Student: A histidine sits just ahead of two closely spaced cysteines in this target, a Cu+-exporting ATPase from Prolixibacteraceae, or possibly one domain of it.

The target sequence is: MKKLLYLFILVVFAACNSGTQKTTEVAQPEQIVESTIAIGGLHCDACVASVEKGVNSLSGIESVKVTLADSTAIVTYNASAVSIDEIEKSIEKRGYTIKAVK

The starting minibinder, 92 residues long, is: HNMLETILIALLIKEIIRLIREIKRKKREIKRIQRQIKRLMRRIKKTKSRKRKKRLAKRFDYLADKLVYEKDELEMNIKALITTIIATIILA

In silico complex, binder last:
Amino acid sequence: MKKLLYLFILVVFAACNSGTQKTTEVAQPEQIVESTIAIGGLHCDACVASVEKGVNSLSGIESVKVTLADSTAIVTYNASAVSIDEIEKSIEKRGYTIKAVK
Amino acid sequence: HNMLETILIALLIKEIIRLIREIKRKKREIKRIQRQIKRLMRRIKKTKSRKRKKRLAKRFDYLADKLVYEKDELEMNIKALITTIIATIILA
């Protein structure tokens, strides 16, 4: 019983460290998607650069264009490599809020 | 329930307490960085000098990267706390 519990804990710990188990790089067709994200907290040009840096740190991003006047980011990405949720998180980690995604 | 299991459970509880303290410390650091960023954004908006704006933007970039790092560390500690709690429940 205890030995089985130790093996289970070790397996769970190893699986938790694997990170990107669902990445399918070769077998999936490329799916380029464009999404417009309304961002709260954009007040200056440095904020624009910060959002672009955060989004560009992700794999699968084709382009990002942040417009301060509209407080929007237009992100073109490979939906097979990155999800919209990951893009939203990268923006939120830098201190901004997500108001809408279209 | 032997002595080894009791010692292991006590060590897991000690680790839970340590993680809770670390999480609280990280949350305070994140709030401090967020305040620094807010003040810096206001200063950048008011500054007319292009040279000074560029210097302030470099500091803003540093603080934004630090904020991301601290938030990633916080997330890791929260995951570790949840894992340790689950392990403690399984052993109990």
């Amino acid at each position: 019983m205890k030995k089985l519990l130790y093996l289970f804990i070790l397996v769970v710990f190893a699986a938790c460290n694997s990170g990107t188990q669902k990445t399918t790089e070769v077998a999936q067709p490329e799916q380029i998607v464009e999404s417009t994200i309304a961002i709260g907290g954009l007040h200056c040009d440095a904020c624009v650069a910060s959002v672009e840096k955060g989004v560009n740190s992700l794999s699968g991003i084709e382009s990002v264009k942040v417009t301060l006047a509209d407080s929007t980011a237009i992100v073109t990405y490979n939906a097979s490599a990155v999800s919209i949720d990951e893009i939203e998180k990268s923006i939120e980690k830098r201190g901004y809020t997500i108001k809408a995604v279209k | 329930h032997n002595m080894l299991e009791t010692i292991l459970i006590a060590l897991l509880i000690k680790e839970i307490i340590r993680l809770i303290r670390e999480i609280k410390r990280k949350k305070r650091e994140i709030k401090r960085i967020q305040r620094q960023i807010k003040r810096l954004m206001r200063r950048i908006k008011k500054t007319k000098s292009r040279k000074r704006k560029k210097r302030l933007a470099k500091r803003f970039d540093y603080l934004a990267d630090k904020l991301v790092y601290e938030k990633d560390e916080l997330e890791m500690n929260i995951k570790a706390l949840i894992t340790t709690i689950i392990a403690t429940i399984i052993l109990a």

How do they meet?

Tutor: Every structure here is modelled, and every statement about binding is a prediction from that model, not a measurement. The binder's first helix rests M41 against target C47. On its second helix, F60 covers target A46, C47 and S50, while L67 lies against target R94 and V68 against both K93 and R94. Three binder aspartates form salt bridges: D61 with target K53, D65 with K53 and R94, and D72 with K93. Binder K71 lies along target K93 and hydrogen-bonds to the backbone of E92 and K93. Each design is built on the best so far, the incumbent, and compared with it.

Student: What do the substitutions D65Y and I90L do?

Tutor: Predicted affinity falls sharply, and the binder has no reliable placement. Tyrosine cannot supply the negative charge with which D65 bridges target K53 and R94. Binder I90 has no steady target contact, so the lost charge is the likelier cause, though the pair leaves that unproven.

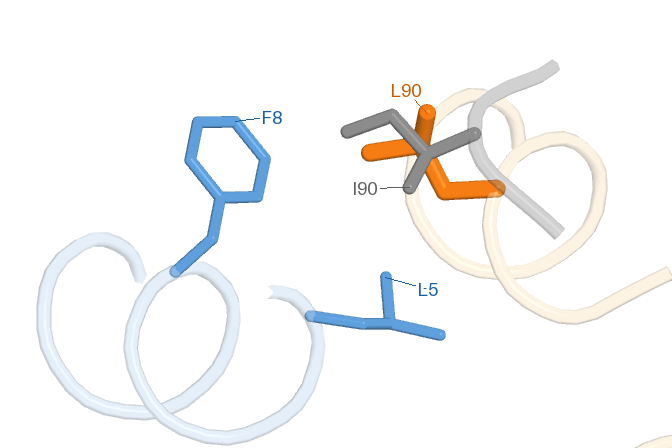
Binder substitution I90L is shown near target L5 and F8, with the old side chain gray, the new one orange and target residues blue. Only one of the repeated predictions is pictured each time, with dashes for its possible hydrogen bonds; the discussion ignores those that don't recur across predictions.

Student: How about L8F with E75Q?

Tutor: This design is expected to be a weaker binder. Binder L8 makes no lasting contact, and E75 only grazes target K93. Removing a negative charge near that lysine could matter, as could extra bulk in the first helix, but the modelled complex is too uncertain to say.

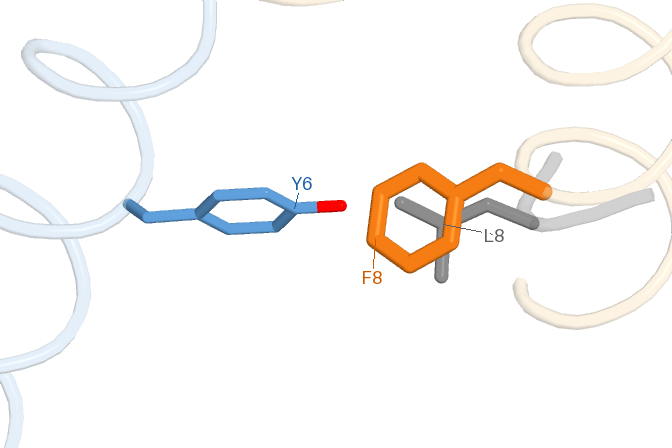
L8F is shown near target Y6, with the variant laid onto the earlier design's pose.

Student: And D61N together with D72T?

Tutor: Predicted binding is greatly reduced, with no dependable arrangement of the chains. Both new side chains are neutral, so neither can keep the aspartates' salt bridges to target K53 and K93. This design cannot tell us which loss matters more.

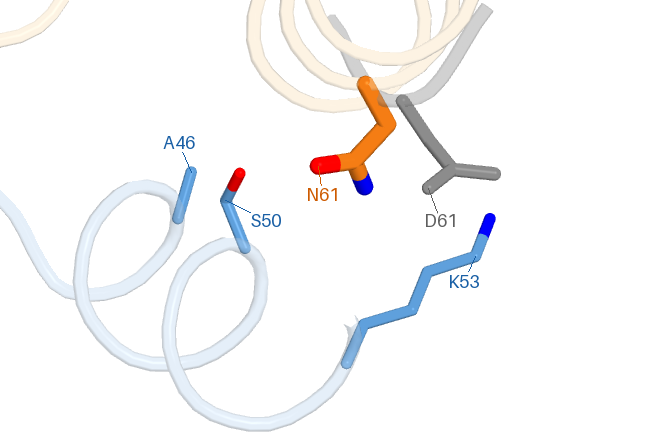
D61N is shown with target A46, S50 and K53.

Student: What happens with L8I and K71E?

Tutor: Predicted affinity drops steeply, and the binder's position becomes uncertain. Binder L8 is outside the interface, whereas K71 donates hydrogen bonds to the backbone of target E92 and K93. Glutamate cannot donate those bonds and would tend to repel backbone carbonyl oxygens, which plausibly explains the drop.

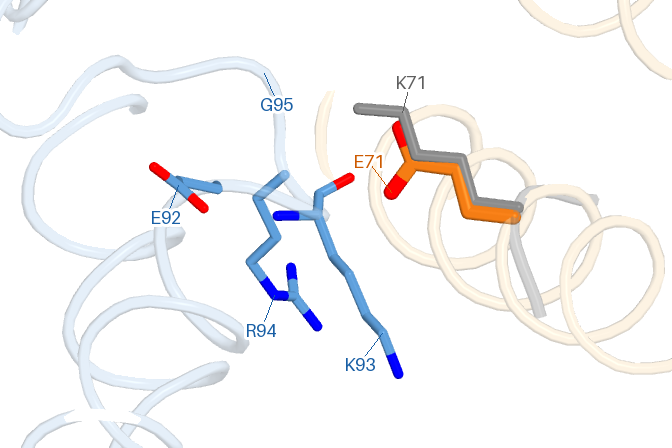
K71E is laid onto the earlier design's pose beside target E92, K93, R94 and G95.

Student: What about T6I and M41E?

Tutor: Predicted affinity rises a great deal, and this becomes the incumbent, carrying both substitutions forward. Binder position 6 has no steady contact before or after. At position 41, methionine touches only target C47, while glutamate reaches H43 as well. A carboxylate may suit that polar histidine better, though the two substitutions are not separated here.

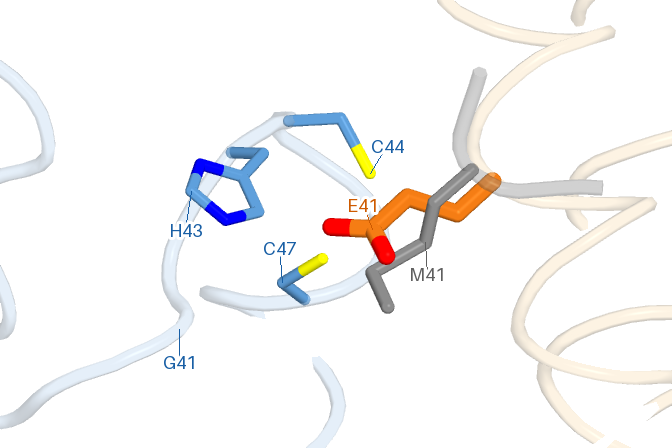
M41E is shown with target G41, H43, C44 and C47.

Student: How does that incumbent respond to E5D and D61H?

Tutor: Predicted binding is essentially unchanged, so neither is kept. Binder position 5 loses a faint contact with target K2, and H61 trades the salt bridge to target K53 for contact with A46. Meanwhile binder E41 leaves target H43 and hydrogen-bonds to Y96, and binder F60 gains contact with target S50. The bridge from position 61 seems dispensable, at least when other contacts can compensate.

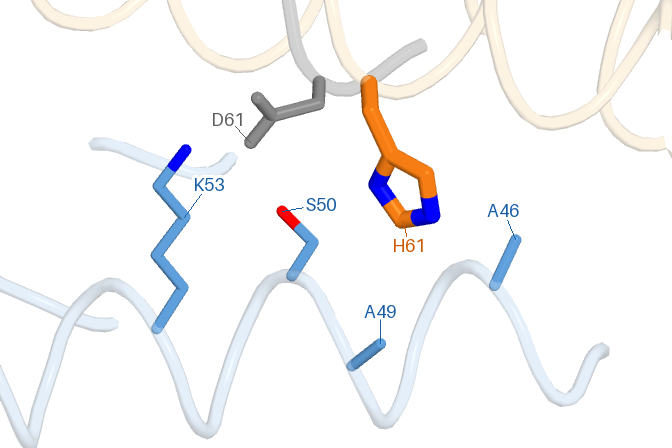
D61H is shown with target A46, A49, S50 and K53.

Student: What comes of E5H with L67F?

Tutor: Predicted affinity falls. Binder H5 has no steady contact. F67 presses against target K93, R94 and G95, which leucine only brushes in the incumbent, but the binder shifts and its K71 loses the hydrogen bond to the target K93 backbone. The larger ring may gain its contacts at the expense of the overall fit.

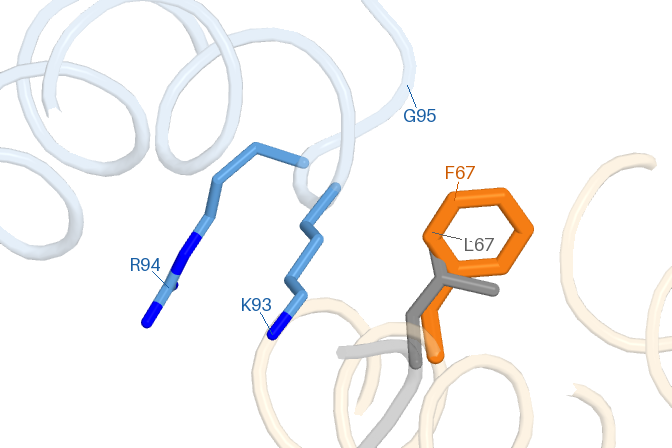
L67F is shown with target K93, R94 and G95.

Student: And K45N plus D72E?

Tutor: Expected binding stays about level, and the incumbent stands. Where binder K45 leans on target H43, asparagine hydrogen-bonds to that residue's backbone. Binder E72 keeps the salt bridge to target K93 and also lies against it, so either acid appears workable. The binder shifts and again loses the bond from K71 to the target K93 backbone, so that loss does not always bring a net penalty.

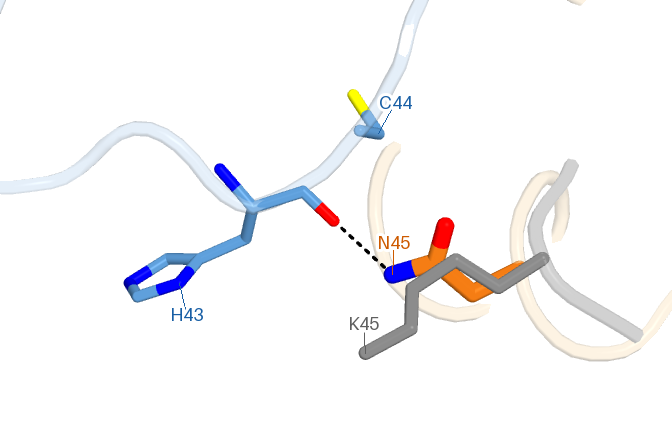
K45N is shown with target H43 and C44.

Student: Suppose the substitutions are E5S and E41Q.

Tutor: That design is expected to be a much weaker binder, and it cannot be placed with confidence. Binder E5 only skims target K2, while E41 sits against target H43 and C47. Glutamine has nearly the shape of glutamate without its charge, which suggests that the charge matters, although E5S may contribute.

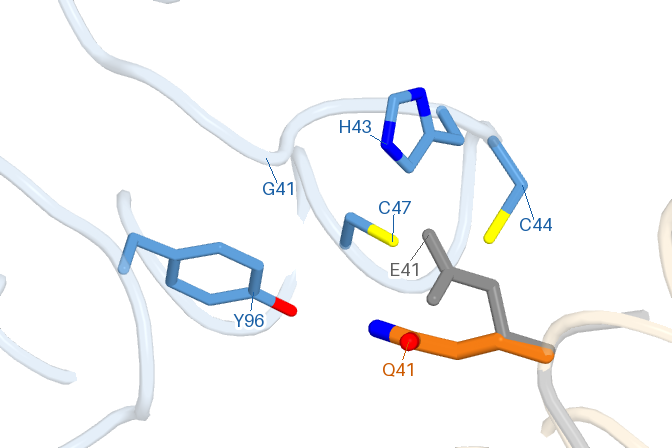
E41Q is laid onto the earlier design's pose beside target G41, H43, C44, C47 and Y96.

Student: What do N2A and V68W give?

Tutor: A large fall in predicted affinity, with no trustworthy model of the complex. Binder N2 is in a loop without steady target contact. V68 nestles against target K93 and R94, whose long side chains offer a greasy surface below their charged tips. Tryptophan is probably too large for that space.

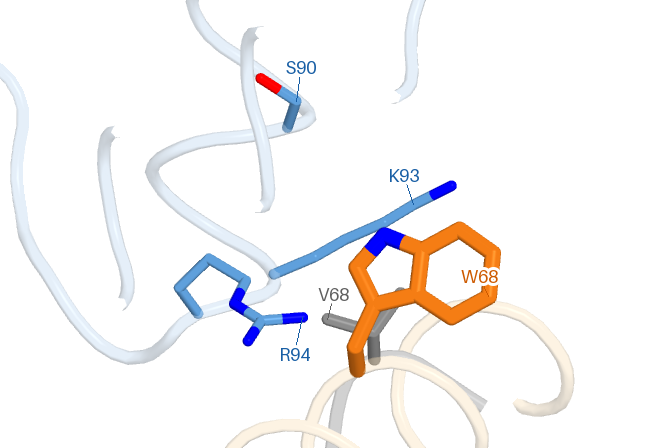
V68W is shown with target S90, K93 and R94.

Student: How do F60M and I90L fare?

Tutor: Predicted binding is heavily reduced. The F60 ring sits firmly on target A46 and C47, whereas methionine makes only glancing contact with them and Y96. Binder K71 also loses its bond to the target K93 backbone. Binder L90 picks up contact with target L5, without rescuing the design. A flexible chain seems a poor replacement for the flat ring.

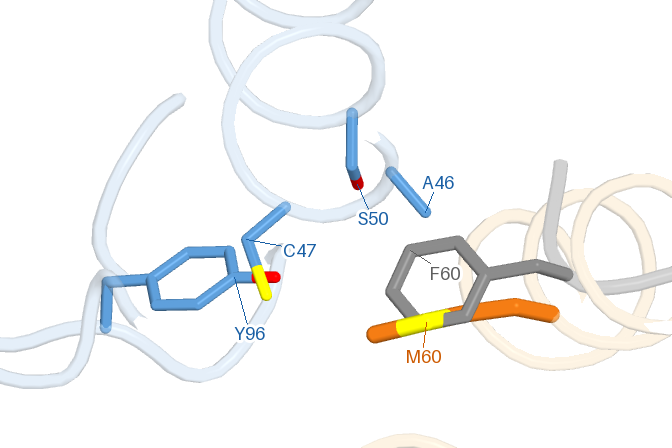
F60M is shown with target A46, C47, S50 and Y96.

Student: And F60V with V68Y?

Tutor: Predicted affinity falls a long way, and no convincing binding geometry emerges. Valine may be too short to cover target A46 and C47, while tyrosine may crowd target K93 and R94, as suspected for tryptophan. Either substitution could account for the result.

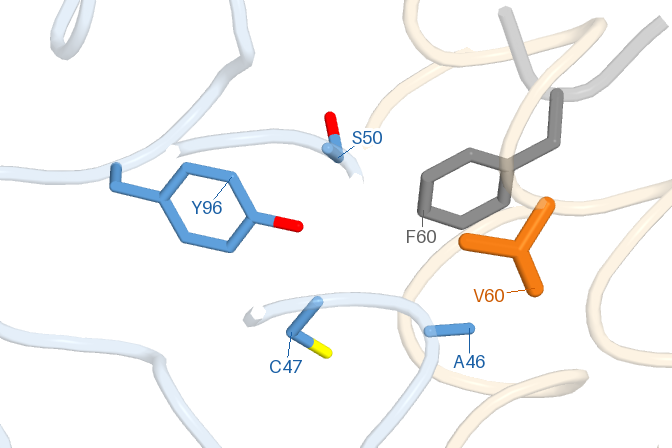
F60V is shown with target A46, C47, S50 and Y96.

Student: What about L40T and K45M?

Tutor: Predicted binding is improved, and both substitutions pass into the new incumbent. Binder position 40 has no steady contact in either form. M45 lies against target H43 as the lysine does, and binder E41 gains a hydrogen bond to that histidine. Methionine keeps a long side chain while removing a positive charge, perhaps freeing the glutamate one helical turn away to engage the histidine. An indirect effect of L40T remains possible.

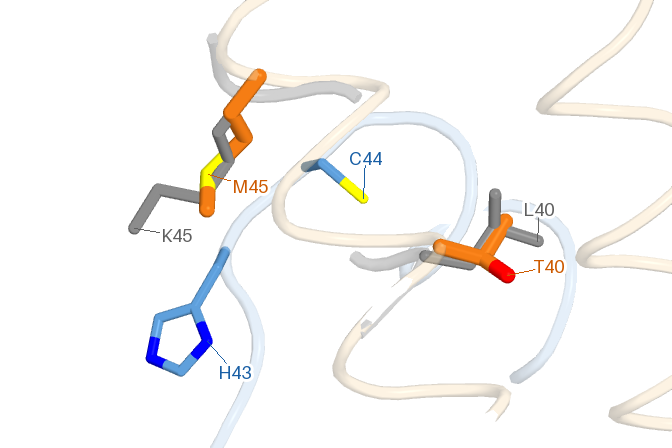
K45M and L40T are shown with target H43 and C44.

Student: What follows from E41P and F60Y?

Tutor: A far weaker binder is expected. P41 touches target C44 and C47 but gives up the hydrogen bond and contact with H43, and proline tends to disrupt helices. Y60 keeps the ring on target A46 and C47 and adds a hydrogen bond to Y96, while binder K71 loses its bond to the target K93 backbone. Proline is the stronger suspect, so tyrosine's own effect remains open.

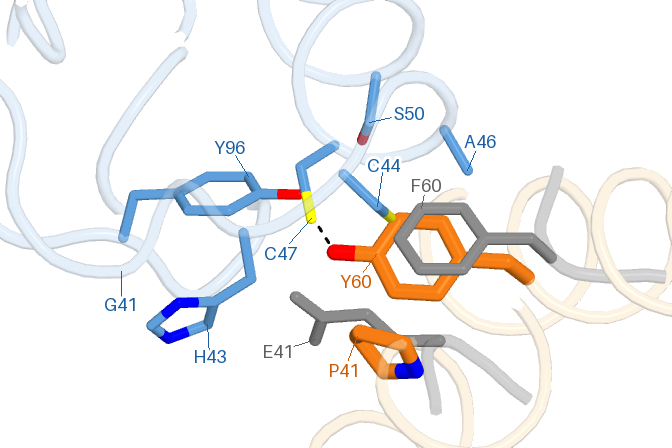
F60Y and E41P are shown with target G41, H43, C44, A46, C47, S50 and Y96.

Student: How about R18K and E41K?

Tutor: Predicted affinity falls. Binder position 18 stays out of the interface. K41 still touches target C47 but no longer engages H43, and the binder shifts, bringing its F60 against target S50. Reversing the charge probably removes what suits the histidine.

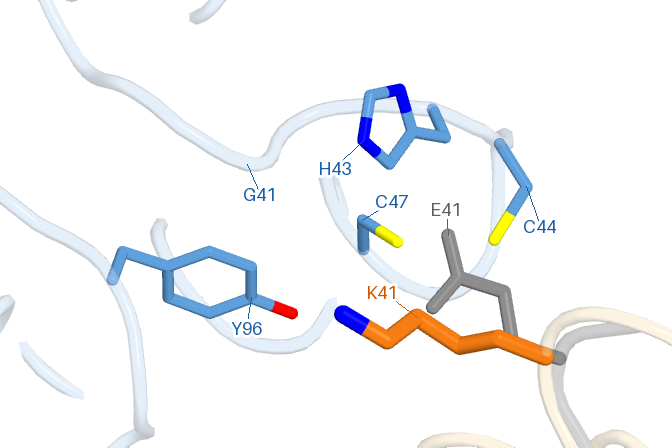
E41K is shown with target G41, H43, C44, C47 and Y96.

Student: And if E41K comes with E75R?

Tutor: Predicted binding is sharply reduced. K41 again keeps only target C47. In the incumbent, binder E75 forms a salt bridge with target K89, and arginine loses it. Added contacts from binder F60 to target S50 and binder D72 to target K93 do not compensate. Since the fall exceeds that of the other E41K design, the acid at 75 probably contributes.

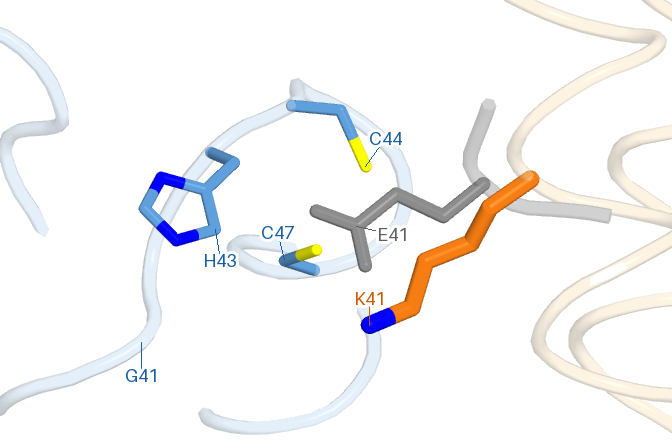
E41K is shown with target G41, H43, C44 and C47.

Student: What do I6T and E22Q do?

Tutor: Predicted binding is about the same, so the incumbent is retained. Neither binder position has steady target contact before or after. Restoring threonine at 6 has no apparent cost, which points to M41E as the source of the earlier large gain.

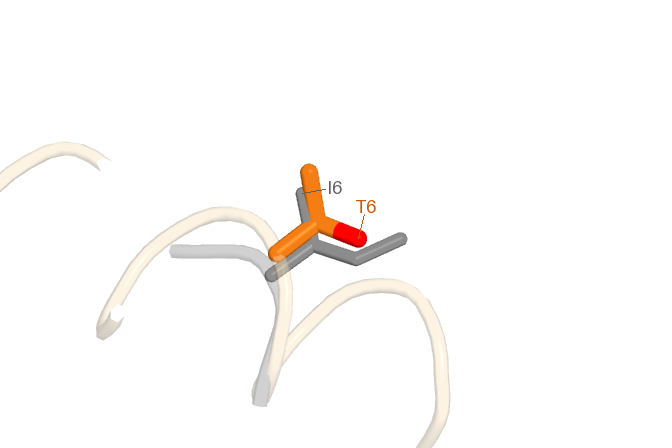
I6T is shown with the old binder laid onto the new pose and no target residue close enough to draw.

Student: And E41S with D65Y?

Tutor: Predicted affinity falls greatly, leaving the binder without a credible placement. Serine is uncharged and probably too short to reproduce glutamate's contacts with target H43 and C47. Tyrosine removes the charge that pairs with target K53 and R94. Both ends of the interface are altered, so the blame cannot be divided.

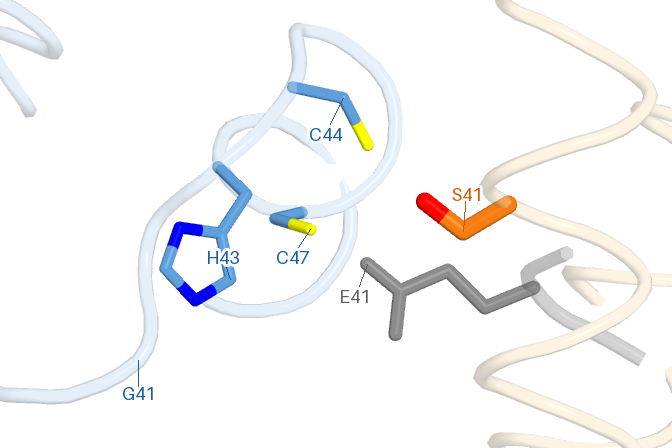
E41S is shown with target G41, H43, C44 and C47.

Student: Which design ranks best overall?

Tutor: The one carrying T6I, L40T, M41E and K45M. It is expected to be a much stronger binder than the start, and its interface is modelled with confidence.

Its sequence is: HNMLEIILIALLIKEIIRLIREIKRKKREIKRIQRQIKRTERRIMKTKSRKRKKRLAKRFDYLADKLVYEKDELEMNIKALITTIIATIILA

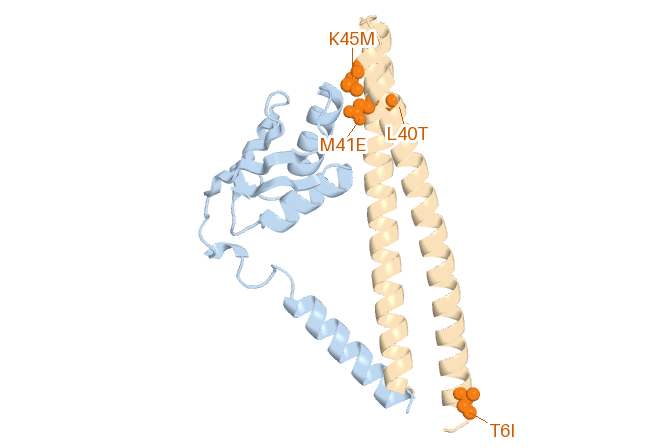
The whole final complex is shown with the target pale blue, the binder pale orange and the side chains that differ from the start as orange spheres.

Student: So what does this target want from a binder?

Tutor: Around target H43 and C47, the predictions favor glutamate at binder position 41, methionine at 45 (seen only alongside T40), and a phenylalanine ring at 60 covering target A46 and C47. Along the target's basic patch they favor acids: binder D65 for K53 and R94, aspartate or glutamate at 72 for K93, and E75 for K89. The acid at 61 looks more negotiable. They also favor a compact valine at 68, and lysine at 71 to reach the target backbone.

Because the substitutions come in pairs, each preference is an inference. Still, the predictions argue against neutralizing or reversing the charges at binder positions 41, 65 and 75, making 71 acidic, removing the ring at 60, or putting bulky aromatics at 67 and 68.